Substitutions in a minibinder against a Pseudomonas LytTR domain

The binder covers a surface of strands, loops and one helix, where hydrophobic side chains lie among histidines and several positively charged arginines. This surface belongs to the HTH LytTR-type domain of the positive alginate biosynthesis regulatory protein from Pseudomonas aeruginosa.

Target sequence: ISARTRKGIELIPLEEVIFFIADHKYVTLRHAQGEVLLDEPLKALEDEFGERFVRIHRNALVARERIERLQRTPLGHFQLYLKGLDGDALTVSRRHVAGVRRLMHQ

Starting minibinder, 91 residues: SMAYYRMLADMLFVGDKFEELLKDKKFKKEYEKFADEYDDALFKKDKKAIEKTIKKHEKVIKKALKNPKVRKAIDAIANGEDQEKVLKKLQ

Here is the predicted structure of the unmutated complex.
């Protein structure tokens, strides 16, 4: 599956994509080989790839098949652990927790 | 003090003990705006963004004090009780 990047068009297998994270004007695509910057908005990526990706934060889409666990911290925050991120976690927004839980229990 | 407001912000952000306040549609709207921006700051793990959000939403964060459990938690911490234990009980 192709991704439009700042360097031009790159062919990145969709199954290699771990997440998309929005930061100001750009979206970072994280995949097995590293990160690339996209000029597509996160909403467009969600609309196109929504079968494989779930919105976990207004700034983040993650690959459903790479979700390992959802953990609530003692302070009540929700952290999502993903295959391929070596123990790093992404914060799940309060608005998206119910959807993530629902997806994981299908 | 920023430490004081950070503690109130964390209590309010959890939201579990503020159901009566959240029935007020005006407060709920103010809370949701605060919570969304605080979520963003926490996602970035950016101390300056967290502090900026707290200052911006100071008025709604102070409304956490309307909950007597919050006031009791503040008093317990001021009396030397462990902050994480007090906050965990508040959940």
């Amino acid at each position: 599956i192709s991704a439009r990047t700042r360097k031009g068009i790159e062919l990145i297998p969709l199954e290699e994509v771990i997440f998309f994270i929005a930061d100001h004007k750009y979206v970072t695509l994280r995949h097995a080989q590293g990160e690339v910057l996209l000029d597509e908005p996160l909403k467009a990526l969600e609309d196109e790839f929504g079968e494989r990706f779930v919105r976990i934060h207004r700034n983040a889409l993650v690959a459903r098949e790479r979700i390992e666990r959802l953990q609530r911290t003692p302070l009540g925050h929700f952290q999502l652990y993903l295959k391929g991120l070596d123990g790093d976690a992404l914060t799940v927004s309060r608005r998206h927790v119910a959807g993530v839980r629902r997806l994981m229990h299908q | 003090s920023m430490a004081y407001y950070r503690m109130l912000a964390d209590m309010l952000f959890v939201g579990d003990k503020f159901e009566e306040l959240l029935k007020d549609k005006k407060f709920k709207k103010e809370y949701e705006k605060f919570a969304d921006e605080y979520d963003d700051a926490l996602f970035k793990k950016d101390k300056k963004a967290i502090e900026k959000t707290i200052k911006k939403h100071e008025k709604v964060i102070k409304k956490a004090l309307k909950n007597p459990k919050v006031r009791k938690a503040i008093d317990a911490i001021a009396n030397g009780e462990d902050q994480e234990k007090v906050l965990k009980k508040l959940q």

All structures and changes in binding described here are computed, and none is measured. Each step is made on the running best, initially the starting design, and compared with it. Substitutions always refer to the binder.

Step 1, p.Asp40Trp, is predicted to weaken binding. Asp40, in binder helix 3, lies against target Arg58 and forms a salt bridge with it. Tryptophan removes the charge and adds bulk, which may be the problem in this setting, but the variant cannot be placed reliably on the target. Asp40 stays.

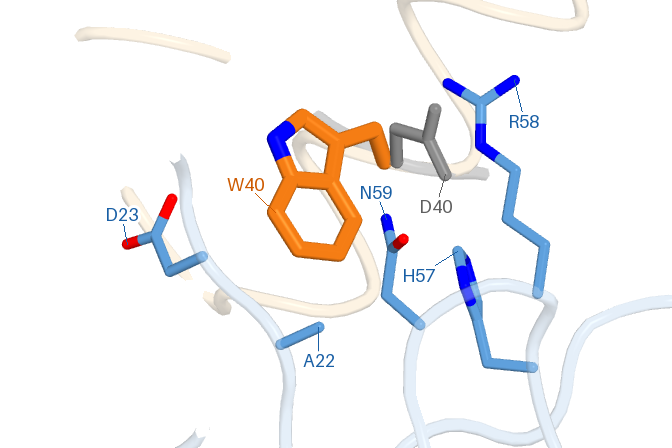
The p.Asp40Trp site, with the old side chain gray, the new one orange, and target residues including Asp23, His57 and Arg58 blue. These views use one predicted model apiece and draw its polar contacts as dashes; the description keeps to bonds found in a majority of the models.

Step 2, p.Arg6Gln + p.Glu32Asp + p.Asp39Glu + p.Phe43Met, is inferior by the score. Binder Arg6 has no stable contact, but the other three sit on the contact face of helix 3. Glu32 pairs with target Arg95, Asp39 hydrogen-bonds to target His57 and Arg94, and Phe43 nestles among target Ile21, His57, Ala60, Leu90 and Thr91. The variant gives no dependable binding geometry to show which change matters, and it is dropped.

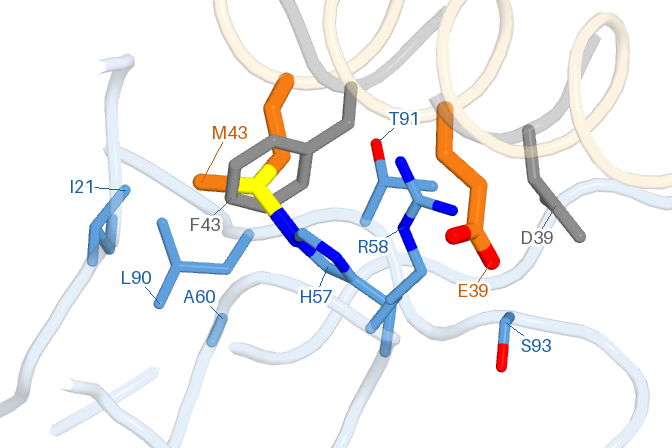
The p.Phe43Met and p.Asp39Glu sites with target Ile21, His57, Arg58 and Leu90.

In step 3, p.Arg6Gln + p.Asp39Glu + p.Phe43Met + p.Gln83Ile, predicted affinity decreases. Binder Gln83, in helix 6, has no lasting contact to lose, and the new placement is again uncertain. Suspicion falls on the shared interface changes at positions 39 and 43, though neither is isolated. The starting design remains the running best.

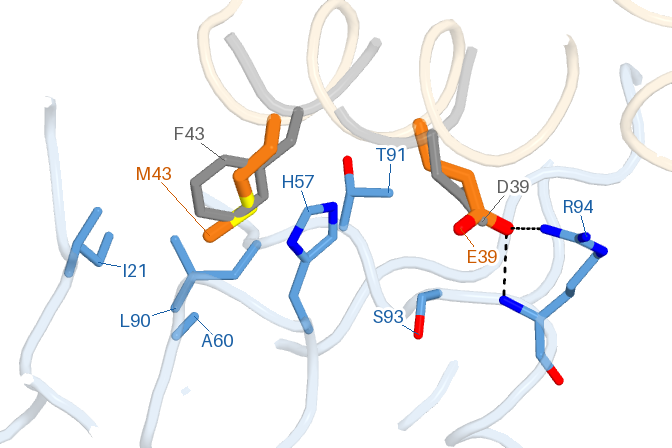
The p.Phe43Met and p.Asp39Glu sites with target His57, Ala60, Ser93 and Arg94.

For step 4, p.Phe13Met + p.Glu32Asp + p.Asp39Glu + p.Phe43Met, the predicted effect is negative. Besides altering helix 3, it replaces a helix 1 aromatic ring that rests against target His77 and Arg94. No trustworthy complex emerges to explain the result, and nothing is kept.

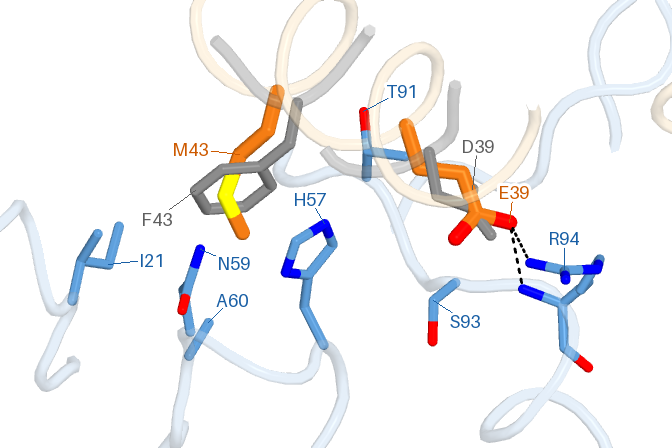
The p.Phe43Met and p.Asp39Glu sites with target Ile21, His57, Asn59 and Arg94.

Step 5, p.Arg6Gln + p.Phe13Met + p.Asp39Glu + p.Lys47Glu, is predicted to strengthen binding greatly. Binder Glu39 keeps the hydrogen bonds of aspartate and adds packing and a salt bridge with target Arg94, plausibly through its longer reach. Gln6 only grazes target Pro74 and Leu75, Met13 grazes target Arg72 and Arg94, and position 47 in helix 4 has no stable contact before or after.

The binder also shifts. Its Met2 and Ala9 meet target Leu75 and Gly76, its Asp10 replaces Asp16 as the partner of target Arg72, and its Asp36 loses a salt bridge to target Arg95. No single substitution can take the credit, but Glu39 is evidently tolerated here, which makes Met43 the likelier culprit earlier. All four substitutions are carried forward.

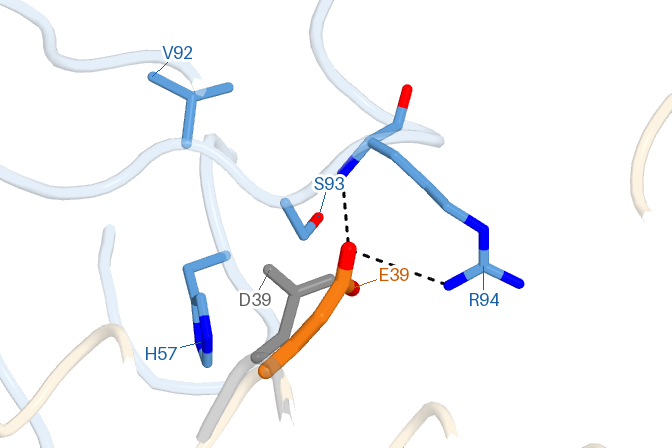
The p.Asp39Glu site with target His57, Val92, Ser93 and Arg94.

Step 6, p.Asp16Trp + p.Asp40Glu + p.Gln83Tyr, is predicted to impair binding severely. In the running best, Asp16 in helix 1 forms salt bridges with target Arg94 and Arg95, Asp40 engages target Arg58 and Asn59, and Gln83 hydrogen-bonds to target Arg72. Removing an acid beside two arginines is a plausible cost, but the variant has no reliable placement to confirm this. It is discarded.

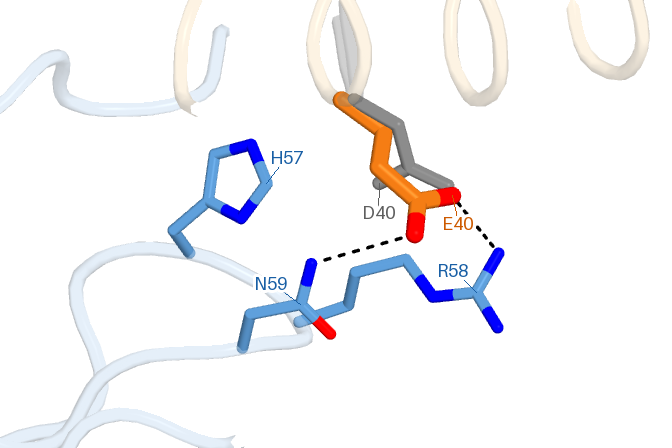
The p.Asp40Glu site with target His57, Arg58 and Asn59.

With step 7, p.Gly15Ala + p.Phe18Asn + p.Gln83Ile, predicted affinity increases. Binder positions 15, in helix 1, and 18, in a loop, make no lasting target contact in either form, while Ile83 trades the hydrogen bond to target Arg72 for a faint touch. These contacts do not explain the gain. Alanine may steady the helix, and packing grows elsewhere: binder Met13 settles against target Phe78 and Arg94, and Phe43 against target Leu90, although binder Leu42 loses a backbone hydrogen bond to target Thr91. This becomes the running best.

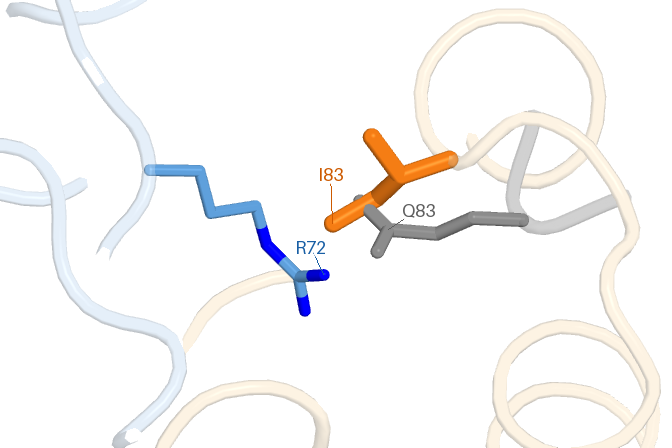
The p.Gln83Ile site with target Arg72.

Step 8, p.Phe43Asp, has a strongly negative predicted effect. Of the phenyl ring's target partners, Ile21, His57, Ala60, Leu90 and Thr91, aspartate retains only Thr91, to which it hydrogen-bonds. The binder shifts, and its helix 1 loses contacts with target Phe78, Arg94 and Arg95. Since this substitution stands alone, it is good evidence that the largely hydrophobic patch suits a ring much better than a small charged group. Phe43 stays.

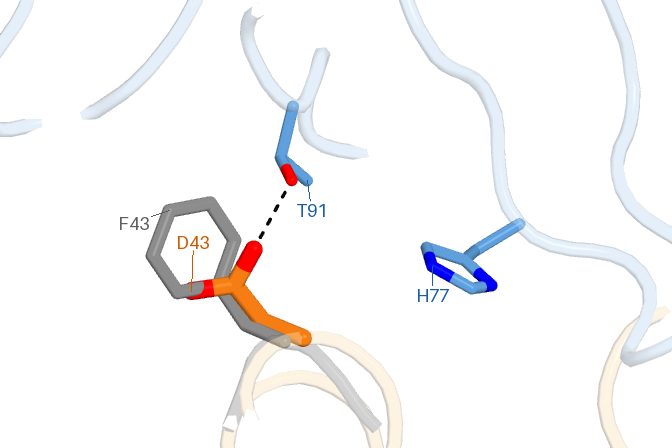
The p.Phe43Asp site with target His77 and Thr91, the old binder overlaid on the new pose.

Step 9, p.Gln6Trp + p.Leu12Asp + p.Ile83Asp, is far inferior by the score. In helix 1, Trp6 exchanges target Leu75 for Arg72, Thr73 and Gly76, while Asp12 only brushes target Arg94 and Arg95, where leucine lay against Arg94. Asp83 gains salt bridges to target Arg94 and Arg101. However, the binder moves, separating its Met13 from target Phe78 and its Asp16 from target Arg94. The new charge pairs apparently do not repay the lost arrangement, and the set is dropped.

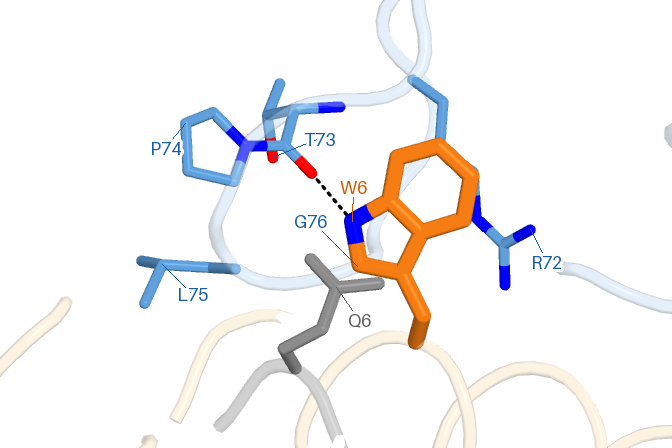
The p.Gln6Trp site with target Arg72 through Gly76.

Step 10, p.Gln6His + p.Tyr38Leu + p.Phe43Met, is predicted to weaken binding. Binder His6 hydrogen-bonds along the target backbone from Pro74 to Gly76, and position 38 in helix 3 has no stable contact either way. Met43 keeps target His57, Leu90 and Thr91 but misses Ile21 and Ala60, and several helix 1 contacts with target Arg94 and Arg95 disappear. A flexible chain probably fills the patch less well than a ring, which fits steps 2 to 4, although Met43 is never tested alone. The running best is unchanged.

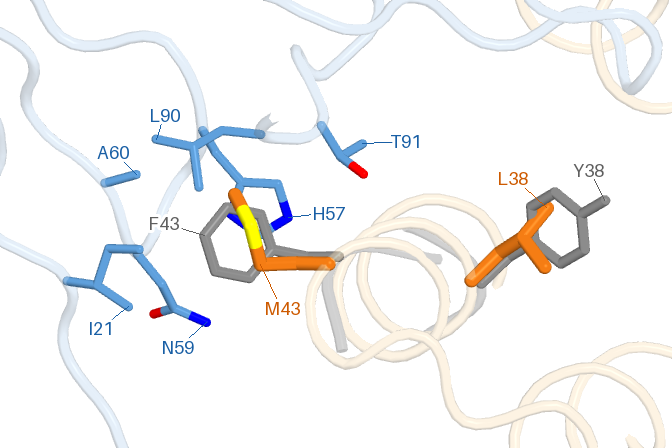
The p.Phe43Met and p.Tyr38Leu sites with target Ile21, His57, Ala60 and Leu90.

In step 11, p.Gln6Glu + p.Tyr38Leu + p.Phe43Asp, predicted affinity decreases sharply. A charge replaces the glutamine beside target Leu75, and the ring at binder position 43 is lost again. The modelled complex is too uncertain to read, but step 8 suggests that Asp43 could suffice to cause the drop. None of the three is kept.

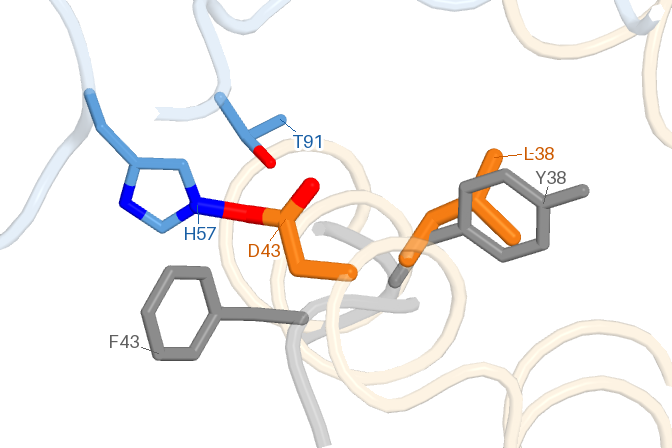
The p.Phe43Asp and p.Tyr38Leu sites with target His57 and Thr91, the old binder overlaid on the new pose.

Step 12, p.Asp40Trp, is predicted to improve binding. The binder gives up a salt bridge to target Arg58 and a hydrogen bond to Asn59, and instead lays the indole against target Asp23, His57 and Asn59. Binder Ile83 also closes onto target Arg72. This very substitution is unfavorable in step 1, so the intervening changes, perhaps through the shift in step 5, seem to let the broad ring fit. Trp40 joins the running best.

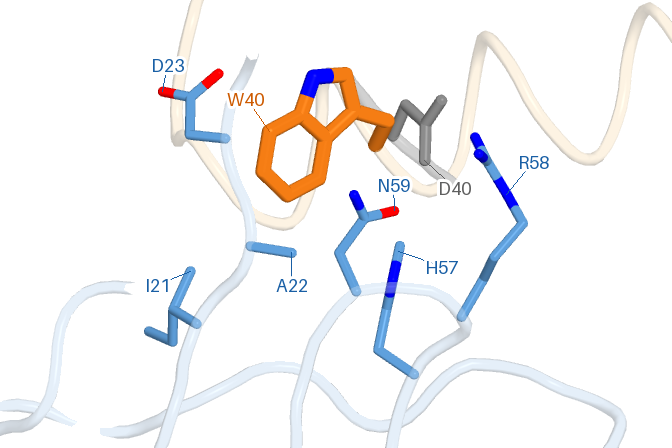
The p.Asp40Trp site with target Asp23, His57, Arg58 and Asn59.

For step 13, p.Trp40Arg, the predicted effect is strongly negative. The indole's contacts give way to an arginine pressed against target Arg58, where like charges presumably repel. Binder Met13 also loses target Phe78 and Val97, and Glu39 loses its packing against target Arg94. New contacts, including binder Tyr38 with target His77, apparently cannot compensate. Trp40 stays.

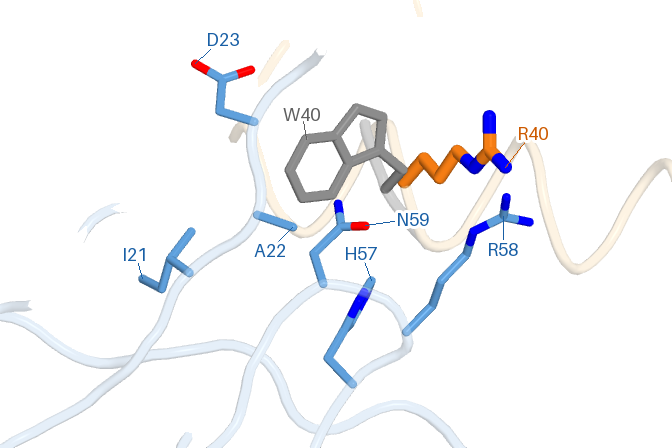
The p.Trp40Arg site with target Asp23, His57, Arg58 and Asn59.

Step 14, p.Met13Glu + p.Ala35Asp + p.Asp36Tyr + p.Trp40Ser, is predicted to weaken binding greatly. In helix 3, two marginal contacts become definite ones: Asp35 forms a salt bridge with target Arg94, and Tyr36 lies against target Arg58. But Glu13 loses target Phe78 and Val97, and the small Ser40 merely skims target Arg58. Lost packing at these two sites probably outweighs the gains, though their shares cannot be separated. The set is discarded.

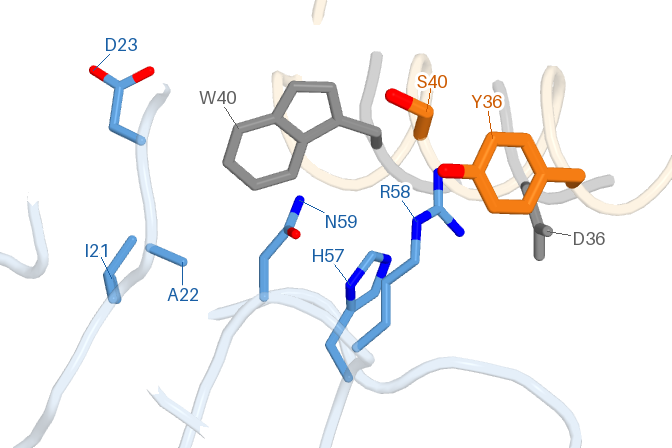
The p.Trp40Ser and p.Asp36Tyr sites with target Asp23, His57, Arg58 and Asn59.

The overall best is the design from step 12, carrying p.Arg6Gln + p.Phe13Met + p.Gly15Ala + p.Phe18Asn + p.Asp39Glu + p.Asp40Trp + p.Lys47Glu + p.Gln83Ile. It is far superior to the start by the score, and its interface is predicted with confidence.

Final sequence: SMAYYQMLADMLMVADKNEELLKDKKFKKEYEKFADEYEWALFKKDEKAIEKTIKKHEKVIKKALKNPKVRKAIDAIANGEDIEKVLKKLQ

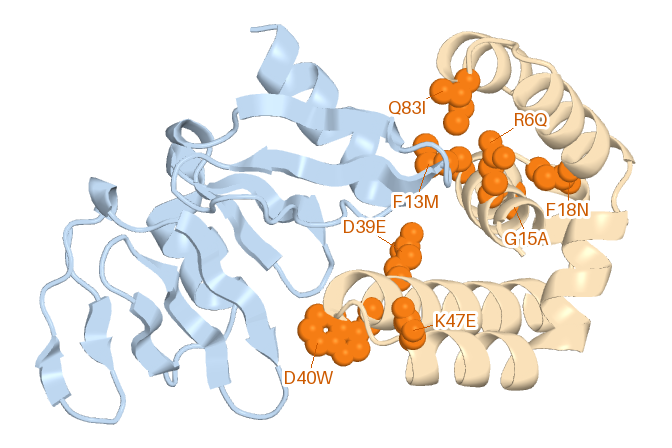
The whole final complex, with the target pale blue, the binder pale orange, and side chains that differ from the start as orange spheres.

For this target, the predictions favor hydrophobic packing bordered by acids that meet its arginines. On the binder, that means phenylalanine at 43 for target Ile21, His57, Ala60 and Leu90, and a nonpolar chain such as methionine at 13 for target Phe78 and Val97. Tryptophan at 40 adds packing around target His57, but is favored only in the later background.

Among the binder's acids, Asp10 pairs with target Arg72, Asp16 with Arg94 and Arg95, Glu32 with Arg95, Glu39 with Arg94, and Glu84 with Arg101. Binder Met2, Gln6 and Ala9 cover the target stretch from Pro74 to Gly76. Only positions 40 and 43 are tested singly, so the other preferences are less certain.

The predictions argue against aspartate, and probably methionine, at binder position 43, against a positive charge at 40 beside target Arg58, and against combinations that gain salt bridges at the cost of established packing.